# Reading a nanobody interface with glucose 1-dehydrogenase

The target, bacterial glucose 1-dehydrogenase: MRLQDKAAIITGAGGGLGRAAALKFAQEGAKLVLVDLNEEALQETIKYIQKANDSTEVYTVKADVTKEEDVKQYVQTAKERFGRIDAFFNNAGIEGQVAPLADYEPGQFDKVIAVNLKGVFLGLKYVLQVMKEQKYGHIVNTASSGGIIAAATFGGYVAAKHGVVGLTRNAAVEYAAEGINVNAICPGPINTDMIKHASVKWYPDNPQQYYDQITAGIPAGRLGEPEEVASLVSFLASDESSYINGTAIAIDGAMTIQ

The starting nanobody: QVQLQESGGGLVQPGGSLRLSCAASGGTLGADWLSWVRQAPGEGREWVSSIRTVNGRKFYADSVKGRFTIARDNVKNTLYLLMDSLKSDDTAVYYCAKWVWSIGYLIPDHWGQGTQVTVSS

Predicted starting complex, target first:
Amino acid sequence: MRLQDKAAIITGAGGGLGRAAALKFAQEGAKLVLVDLNEEALQETIKYIQKANDSTEVYTVKADVTKEEDVKQYVQTAKERFGRIDAFFNNAGIEGQVAPLADYEPGQFDKVIAVNLKGVFLGLKYVLQVMKEQKYGHIVNTASSGGIIAAATFGGYVAAKHGVVGLTRNAAVEYAAEGINVNAICPGPINTDMIKHASVKWYPDNPQQYYDQITAGIPAGRLGEPEEVASLVSFLASDESSYINGTAIAIDGAMTIQ
Amino acid sequence: QVQLQESGGGLVQPGGSLRLSCAASGGTLGADWLSWVRQAPGEGREWVSSIRTVNGRKFYADSVKGRFTIARDNVKNTLYLLMDSLKSDDTAVYYCAKWVWSIGYLIPDHWGQGTQVTVSS
Repeated sequence: MRLQDKAAIITGAGGGLGRAAALKFAQEGAKLVLVDLNEEALQETIKYIQKANDSTEVYTVKADVTKEEDVKQYVQTAKERFGRIDAFFNNAGIEGQVAPLADYEPGQFDKVIAVNLKGVFLGLKYVLQVMKEQKYGHIVNTASSGGIIAAATFGGYVAAKHGVVGLTRNAAVEYAAEGINVNAICPGPINTDMIKHASVKWYPDNPQQYYDQITAGIPAGRLGEPEEVASLVSFLASDESSYINGTAIAIDGAMTIQ
Repeated sequence: QVQLQESGGGLVQPGGSLRLSCAASGGTLGADWLSWVRQAPGEGREWVSSIRTVNGRKFYADSVKGRFTIARDNVKNTLYLLMDSLKSDDTAVYYCAKWVWSIGYLIPDHWGQGTQVTVSS
């Protein structure tokens, strides 16, 4: 078990990649603090964990990652319950407004920056304070393919996700000598509820048509699965990746390099 | 301001052929992802074919594979669909569409008005 007895925090754990990572970490023997703005979604994640490993020690924190007090709370919960933080999946995020830059609303830009960039910064700040004293830790930040290449009409999201890659690199350089690894993942098209919603929106009578169309453009010929991303996150959160530091790893079926 | 106009539809017998054209005005087809989509009366939309500008790769739905050919003429700023061995099931309004390929999603940029293809019953 890669994460046996490791204390881990996961933000955005109420669904998507966060839920998949929570399941994987539980299967790998971790103790968990699960963080999300939506308490009901966190309870659903606990149900999935109980099916996979019913002995997993799990605590939940309802938190808005843009609020410094809430970030301090989820860090404090891990310290109180586990005495340490060994792994941190810094994953909470939103898509933001979809508009060309000339039409992008400044308030919508502020919102996506607050969640996807400031929220990641606040998590880094308070988790690194704990890990620095331990001389140990693994942090995985969720960037995106939009953190390394352009994505038309997603300018706020792209700005935030490029900023996450910047924070990842800077934190890695600053804390490598303290035994701390900080890396980013850059997912491409992953089979999530977001893709499902798009399929129904554009092909309401034949949603499979959207999947056929989108996968035709992916070199791997398919969407990635949340479990595939969770396996990468677990590896990066473990001691097996100790010489990997400050990197932004694409997991995208070769989409961004074509 | 870009406008897409399909043409070349009409009435044809089973086994017949048609060539559909999609011309752009007020701008270019210039998108990385161009498609034909069709809609039969009382049915939902059905993706037919796509072409990627960056590498010229062509993709076809299983229902049309081997019978239809998508092509692009950059000089004429025109997208084509060559339709052979037509069946009654191919009766539909055919639309051309530009899509933006962004962060793992296809988002429609421009959509044509459509051209009717009728394969006689």

The site combines a helical stretch of the target, including Tyr210, Gln213, Ile214 and Gly217, with the largely nonpolar Phe154, Tyr157, Met194, Ile195, Trp202 and Tyr203. The binder's CDR3 covers much of this surface, helped by CDR1, CDR2 and the framework. Numbering is sequential along each chain, not by an antibody scheme.

All structures and outcomes here come from computational prediction, not measurement. Each trial mutates the reference, the best design so far, and is compared with it.

## 1. What do S35Q, V100S and S102T do?

The calculation disfavors them. In the reference, binder Ser35 grazes target Gln213, Ser102 rests against target Phe154, and Val100 has no steady partner. The variant cannot be placed reliably, so contacts do not explain the loss.

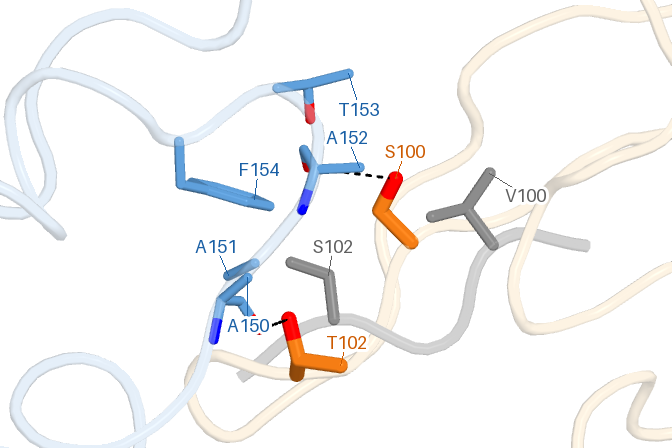
S102T and V100S near target Ala152, Thr153 and Phe154, with old side chains gray, new ones orange and target residues blue. In every panel, a dashed line is a polar contact in that particular model; a bond that most other predictions lack is treated as absent in the text.

## 2. How do S35K and S50K fare?

By the model, this variant is far less likely to bind. Both binder serines, in CDR1 and CDR2, lightly touch target Gln213. Two long, charged lysines may crowd that spot, though no dependable pose confirms this.

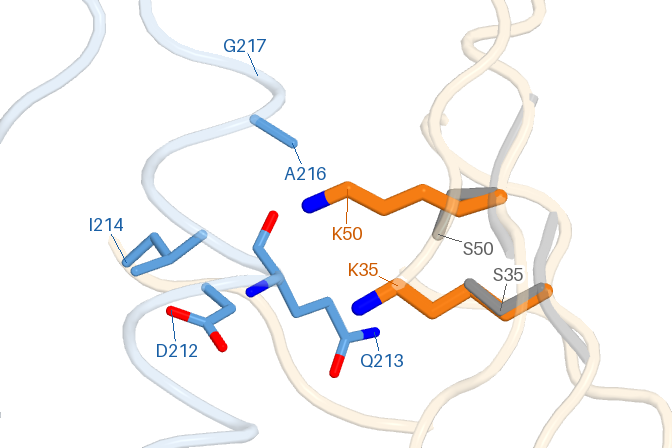
S50K and S35K, laid onto the reference pose, near target Asp212, Gln213 and Ala216.

## 3. What follows from W33F and G104S?

The prediction hardly moves, and the reference stays. In CDR1, the smaller phenylalanine only brushes target Gln213 and Gly217, whereas tryptophan packed against Gly217. In CDR3, serine keeps glycine's faint contacts with target Pro189, Ile195 and Ile214.

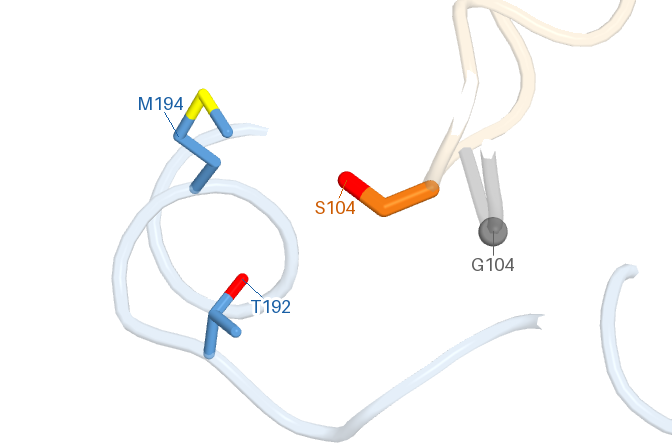
G104S near target Thr192 and Met194, with the old binder laid onto the new pose.

## 4. What about N55S and Y105F?

The calculation has no clear preference, so neither is kept. Binder position 55 loses a marginal contact with target Gln258. Binder Phe105 still meets target Met194 and Ile195 and adds Tyr210, suggesting that the ring serves this patch without a hydroxyl.

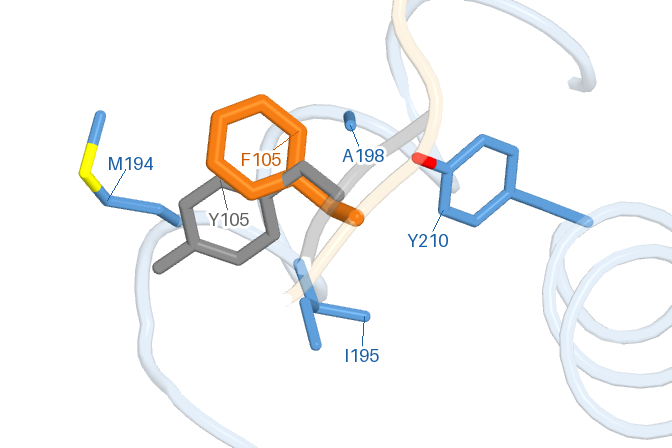
Y105F near target Met194, Ile195 and Tyr210, with the old binder laid onto the new pose.

## 5. How does the model judge G104A, Y105R and L106Y?

It finds binding less likely. In the reference, binder Tyr105 covers target Met194 and Ile195, while binder Leu106 nestles against target Tyr210, Gln213 and Ile214. Charge and extra bulk may suit these mostly nonpolar surfaces poorly, but the variant's pose is uncertain and no mutation is isolated.

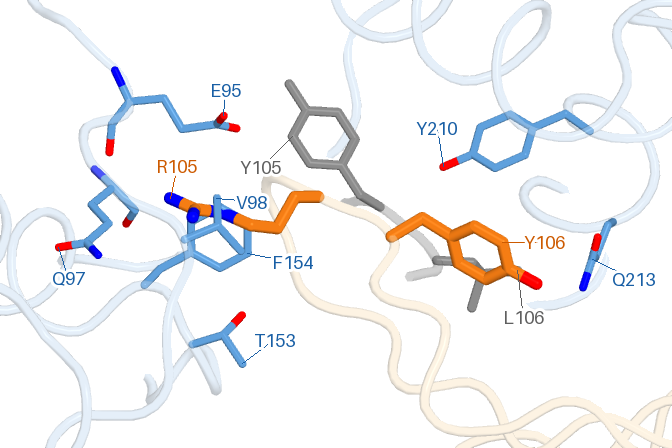
Y105R and L106Y, laid onto the reference pose, near target Glu95, Phe154 and Tyr210.

## 6. What happens with V54G and V100Y?

The calculation favors the pair, which becomes the reference. Neither binder valine had a steady target contact. Gly54 still has none, but Tyr100 reaches target Thr153. The longer aromatic side chain plausibly supplies the gain, although an effect of glycine on CDR2's shape cannot be excluded.

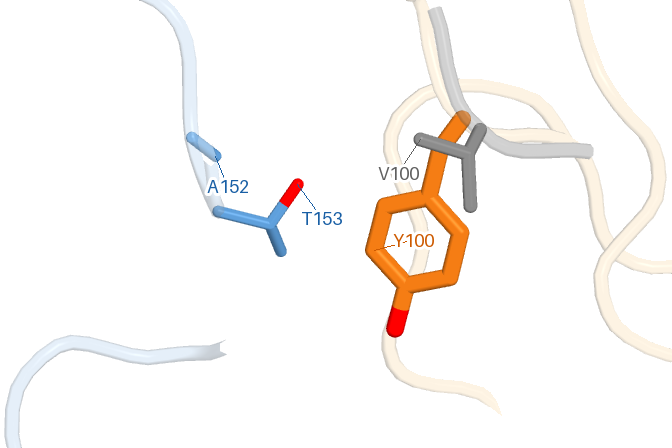
V100Y near target Ala152 and Thr153, with the old binder laid onto the new pose.

## 7. Where do S102N and L106Y rank?

Below the reference: the model makes binding less likely. Binder Asn102 keeps serine's hydrogen bond to target Glu95 and its contact with Phe154. Binder Tyr106 retains the backbone hydrogen bond to target Tyr210 but stops packing against Tyr210 and Gln213, and binder Trp101 loses target Ile214. The ring may fit this helix less snugly than leucine.

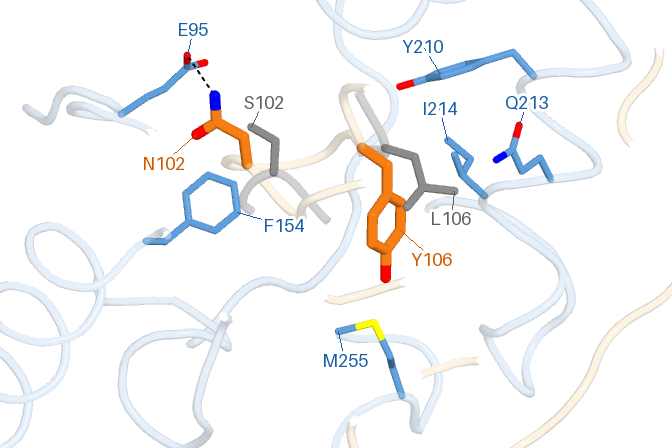
L106Y and S102N with target Glu95, Phe154, Tyr210 and Ile214.

## 8. What comes of F59W, S102F and L106W?

This set is disfavored by the calculation. Binder Trp59 adds a hydrogen bond to the backbone of target Ala216, while binder Phe102 trades the hydrogen bond to target Glu95 for packing. Like tyrosine before it, binder Trp106 loses packing against target Tyr210 and Gln213, again suggesting a poor fit for large rings.

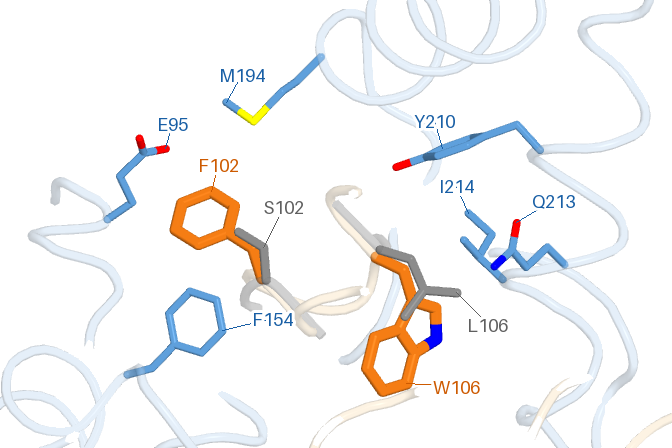
L106W and S102F with target Glu95, Phe154, Tyr210 and Gln213.

## 9. How do S50G and Y105F compare with the reference?

They are about as likely to bind, by the model, and are not carried forward. Binder Gly50 gives up a light touch on target Gln213, and Phe105 adds target Phe154. Nearby changes may cancel: binder Ser35 loses its hydrogen bond to target Gln213, while Ser102 switches its own from target Glu95 to the Ala152 backbone.

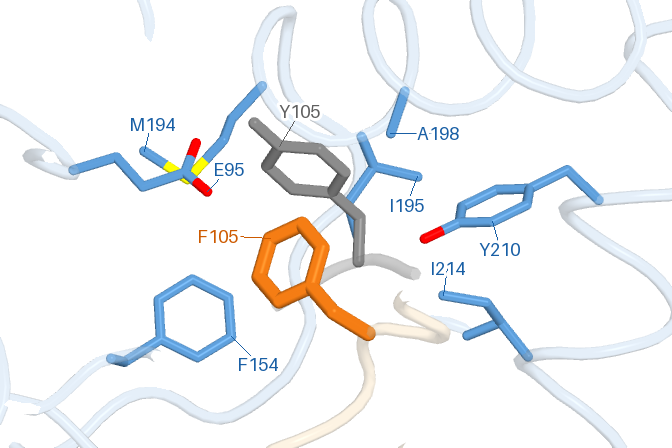
Y105F with target Phe154, Met194 and Ile195.

## 10. What is the effect of W33Q, I103P and P108L?

Binding becomes more likely, by the model, and all three enter the reference. Binder Gln33 exchanges packing against target Gly217 for a hydrogen bond to Gln213. Where Ile103 met only target Tyr157, Pro103 also meets Gly146, Ala151 and Phe154. Binder Leu108 keeps the contact with target Trp202. Proline's compact ring may seat CDR3 better, but its contribution is not isolated.

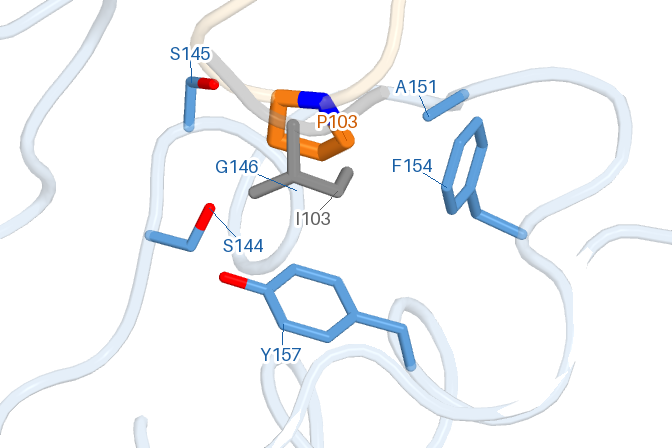
I103P with target Gly146, Ala151, Phe154 and Tyr157.

## 11. How do G104A and Y105A turn out?

The calculation disfavors the pair. Binder Tyr105 now hydrogen-bonds to target Glu95 and lies against Glu95, Met194, Ile195 and Ala198; alanine keeps only Ile195. Binder Ala104 picks up target Met194, apparently too little to replace the ring. Framework contacts with target Asn206 and Gln209 also disappear.

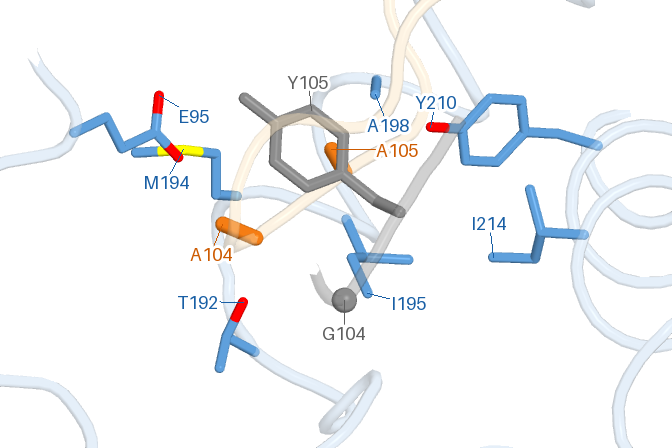
Y105A and G104A with target Glu95, Met194, Ile195 and Ala198.

## 12. What do G104P, Y105H and L106G bring?

They are strongly disfavored by the calculation. Glycine removes the binder leucine that lay against target Tyr210, Gln213 and Ile214. Histidine offers less nonpolar surface than tyrosine, and proline restricts a flexible backbone position. Any of these could disturb CDR3, but no trustworthy pose shows how.

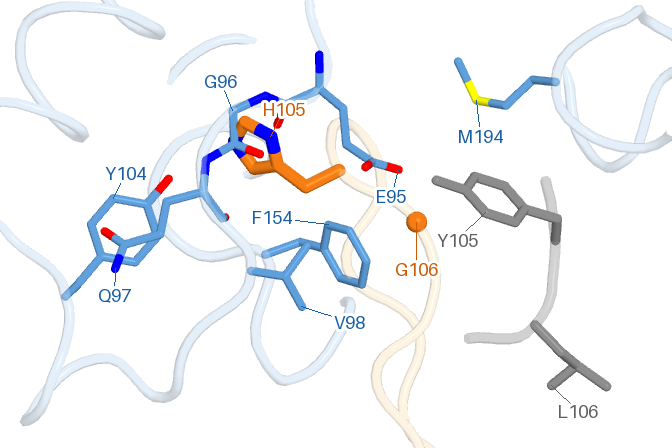
Y105H and L106G, laid onto the reference pose, near target Glu95, Phe154 and Met194.

## 13. What does the model make of F59Y and I107T?

It rates binding about equally likely, and the reference stands. Binder Tyr59 covers target Ala216 and Gly217 as phenylalanine did. Binder Thr107 loses isoleucine's contact with target Phe154 and only skims Trp202, while binder Ser102 loses its hydrogen bond to target Glu95. Neither lost contact appears essential.

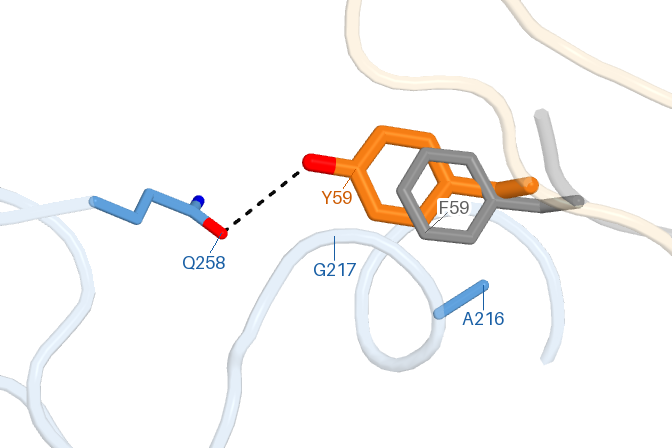
F59Y with target Ala216, Gly217 and Gln258.

## 14. How do Q33W and G104N fare?

The pair is favored by the calculation and becomes the reference. The restored binder Trp33 hydrogen-bonds to target Gln213, as glutamine did, and also packs against Gln213 and Gly217. Binder Asn104 makes only glancing contacts, now including target Glu95, Tyr157 and Met194. Elsewhere, binder Val37 gains target Tyr203, and Trp99 gains packing with target Tyr210 and a hydrogen bond to Gln213. Closer seating along the helix may explain the gain, though neither mutation can be credited alone.

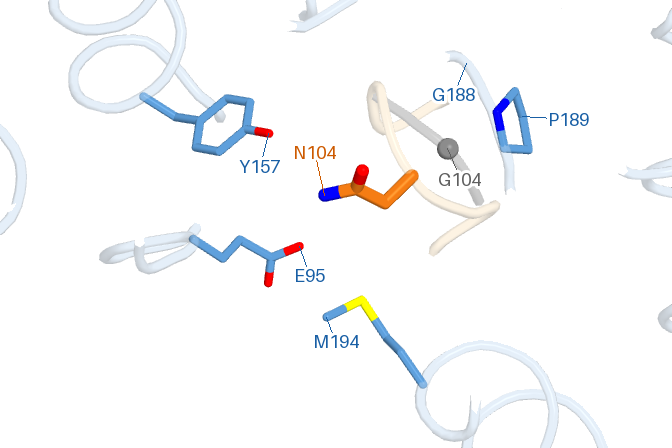
G104N with target Glu95, Tyr157, Pro189 and Met194.

## What this target wants from a binder

The best design overall comes from trial 14: QVQLQESGGGLVQPGGSLRLSCAASGGTLGADWLSWVRQAPGEGREWVSSIRTGNGRKFYADSVKGRFTIARDNVKNTLYLLMDSLKSDDTAVYYCAKWYWSPNYLILDHWGQGTQVTVSS

It carries V54G, V100Y, I103P, G104N and P108L. By the model, it is far more likely to bind than the start, and its interface is confidently predicted.

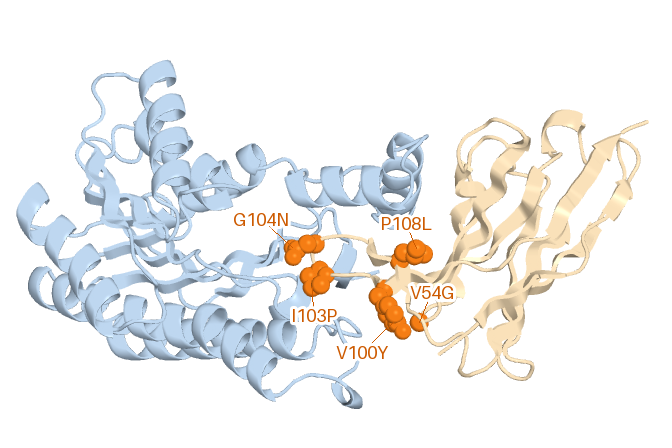
The final complex, with the target pale blue, the binder pale orange and side chains that differ from the start as orange spheres.

Because mutations came in groups, preferences at single positions are inferences. In CDR3, the predictions favor tyrosine at 100 beside target Thr153, compact proline at 103 against target Phe154 and Tyr157, a tyrosine or phenylalanine ring at 105 over target Met194 and Ile195, and leucine at 106 against target Tyr210 and Ile214. Position 104 accommodates polar serine or asparagine.

The favored design also surrounds target Gln213 with hydrogen bonds from binder Trp33, Ser35 and Trp99. Binder Trp47 and an aromatic residue at 59 lie along the same helix, while nonpolar binder Val37, Leu108 and Trp111 help cover target Trp202 and Tyr203.

The predictions disfavor combinations that put lysines at binder positions 35 and 50, replace Tyr105 with alanine, arginine or histidine, enlarge Ser102, or exchange Leu106 for glycine or a bulky ring.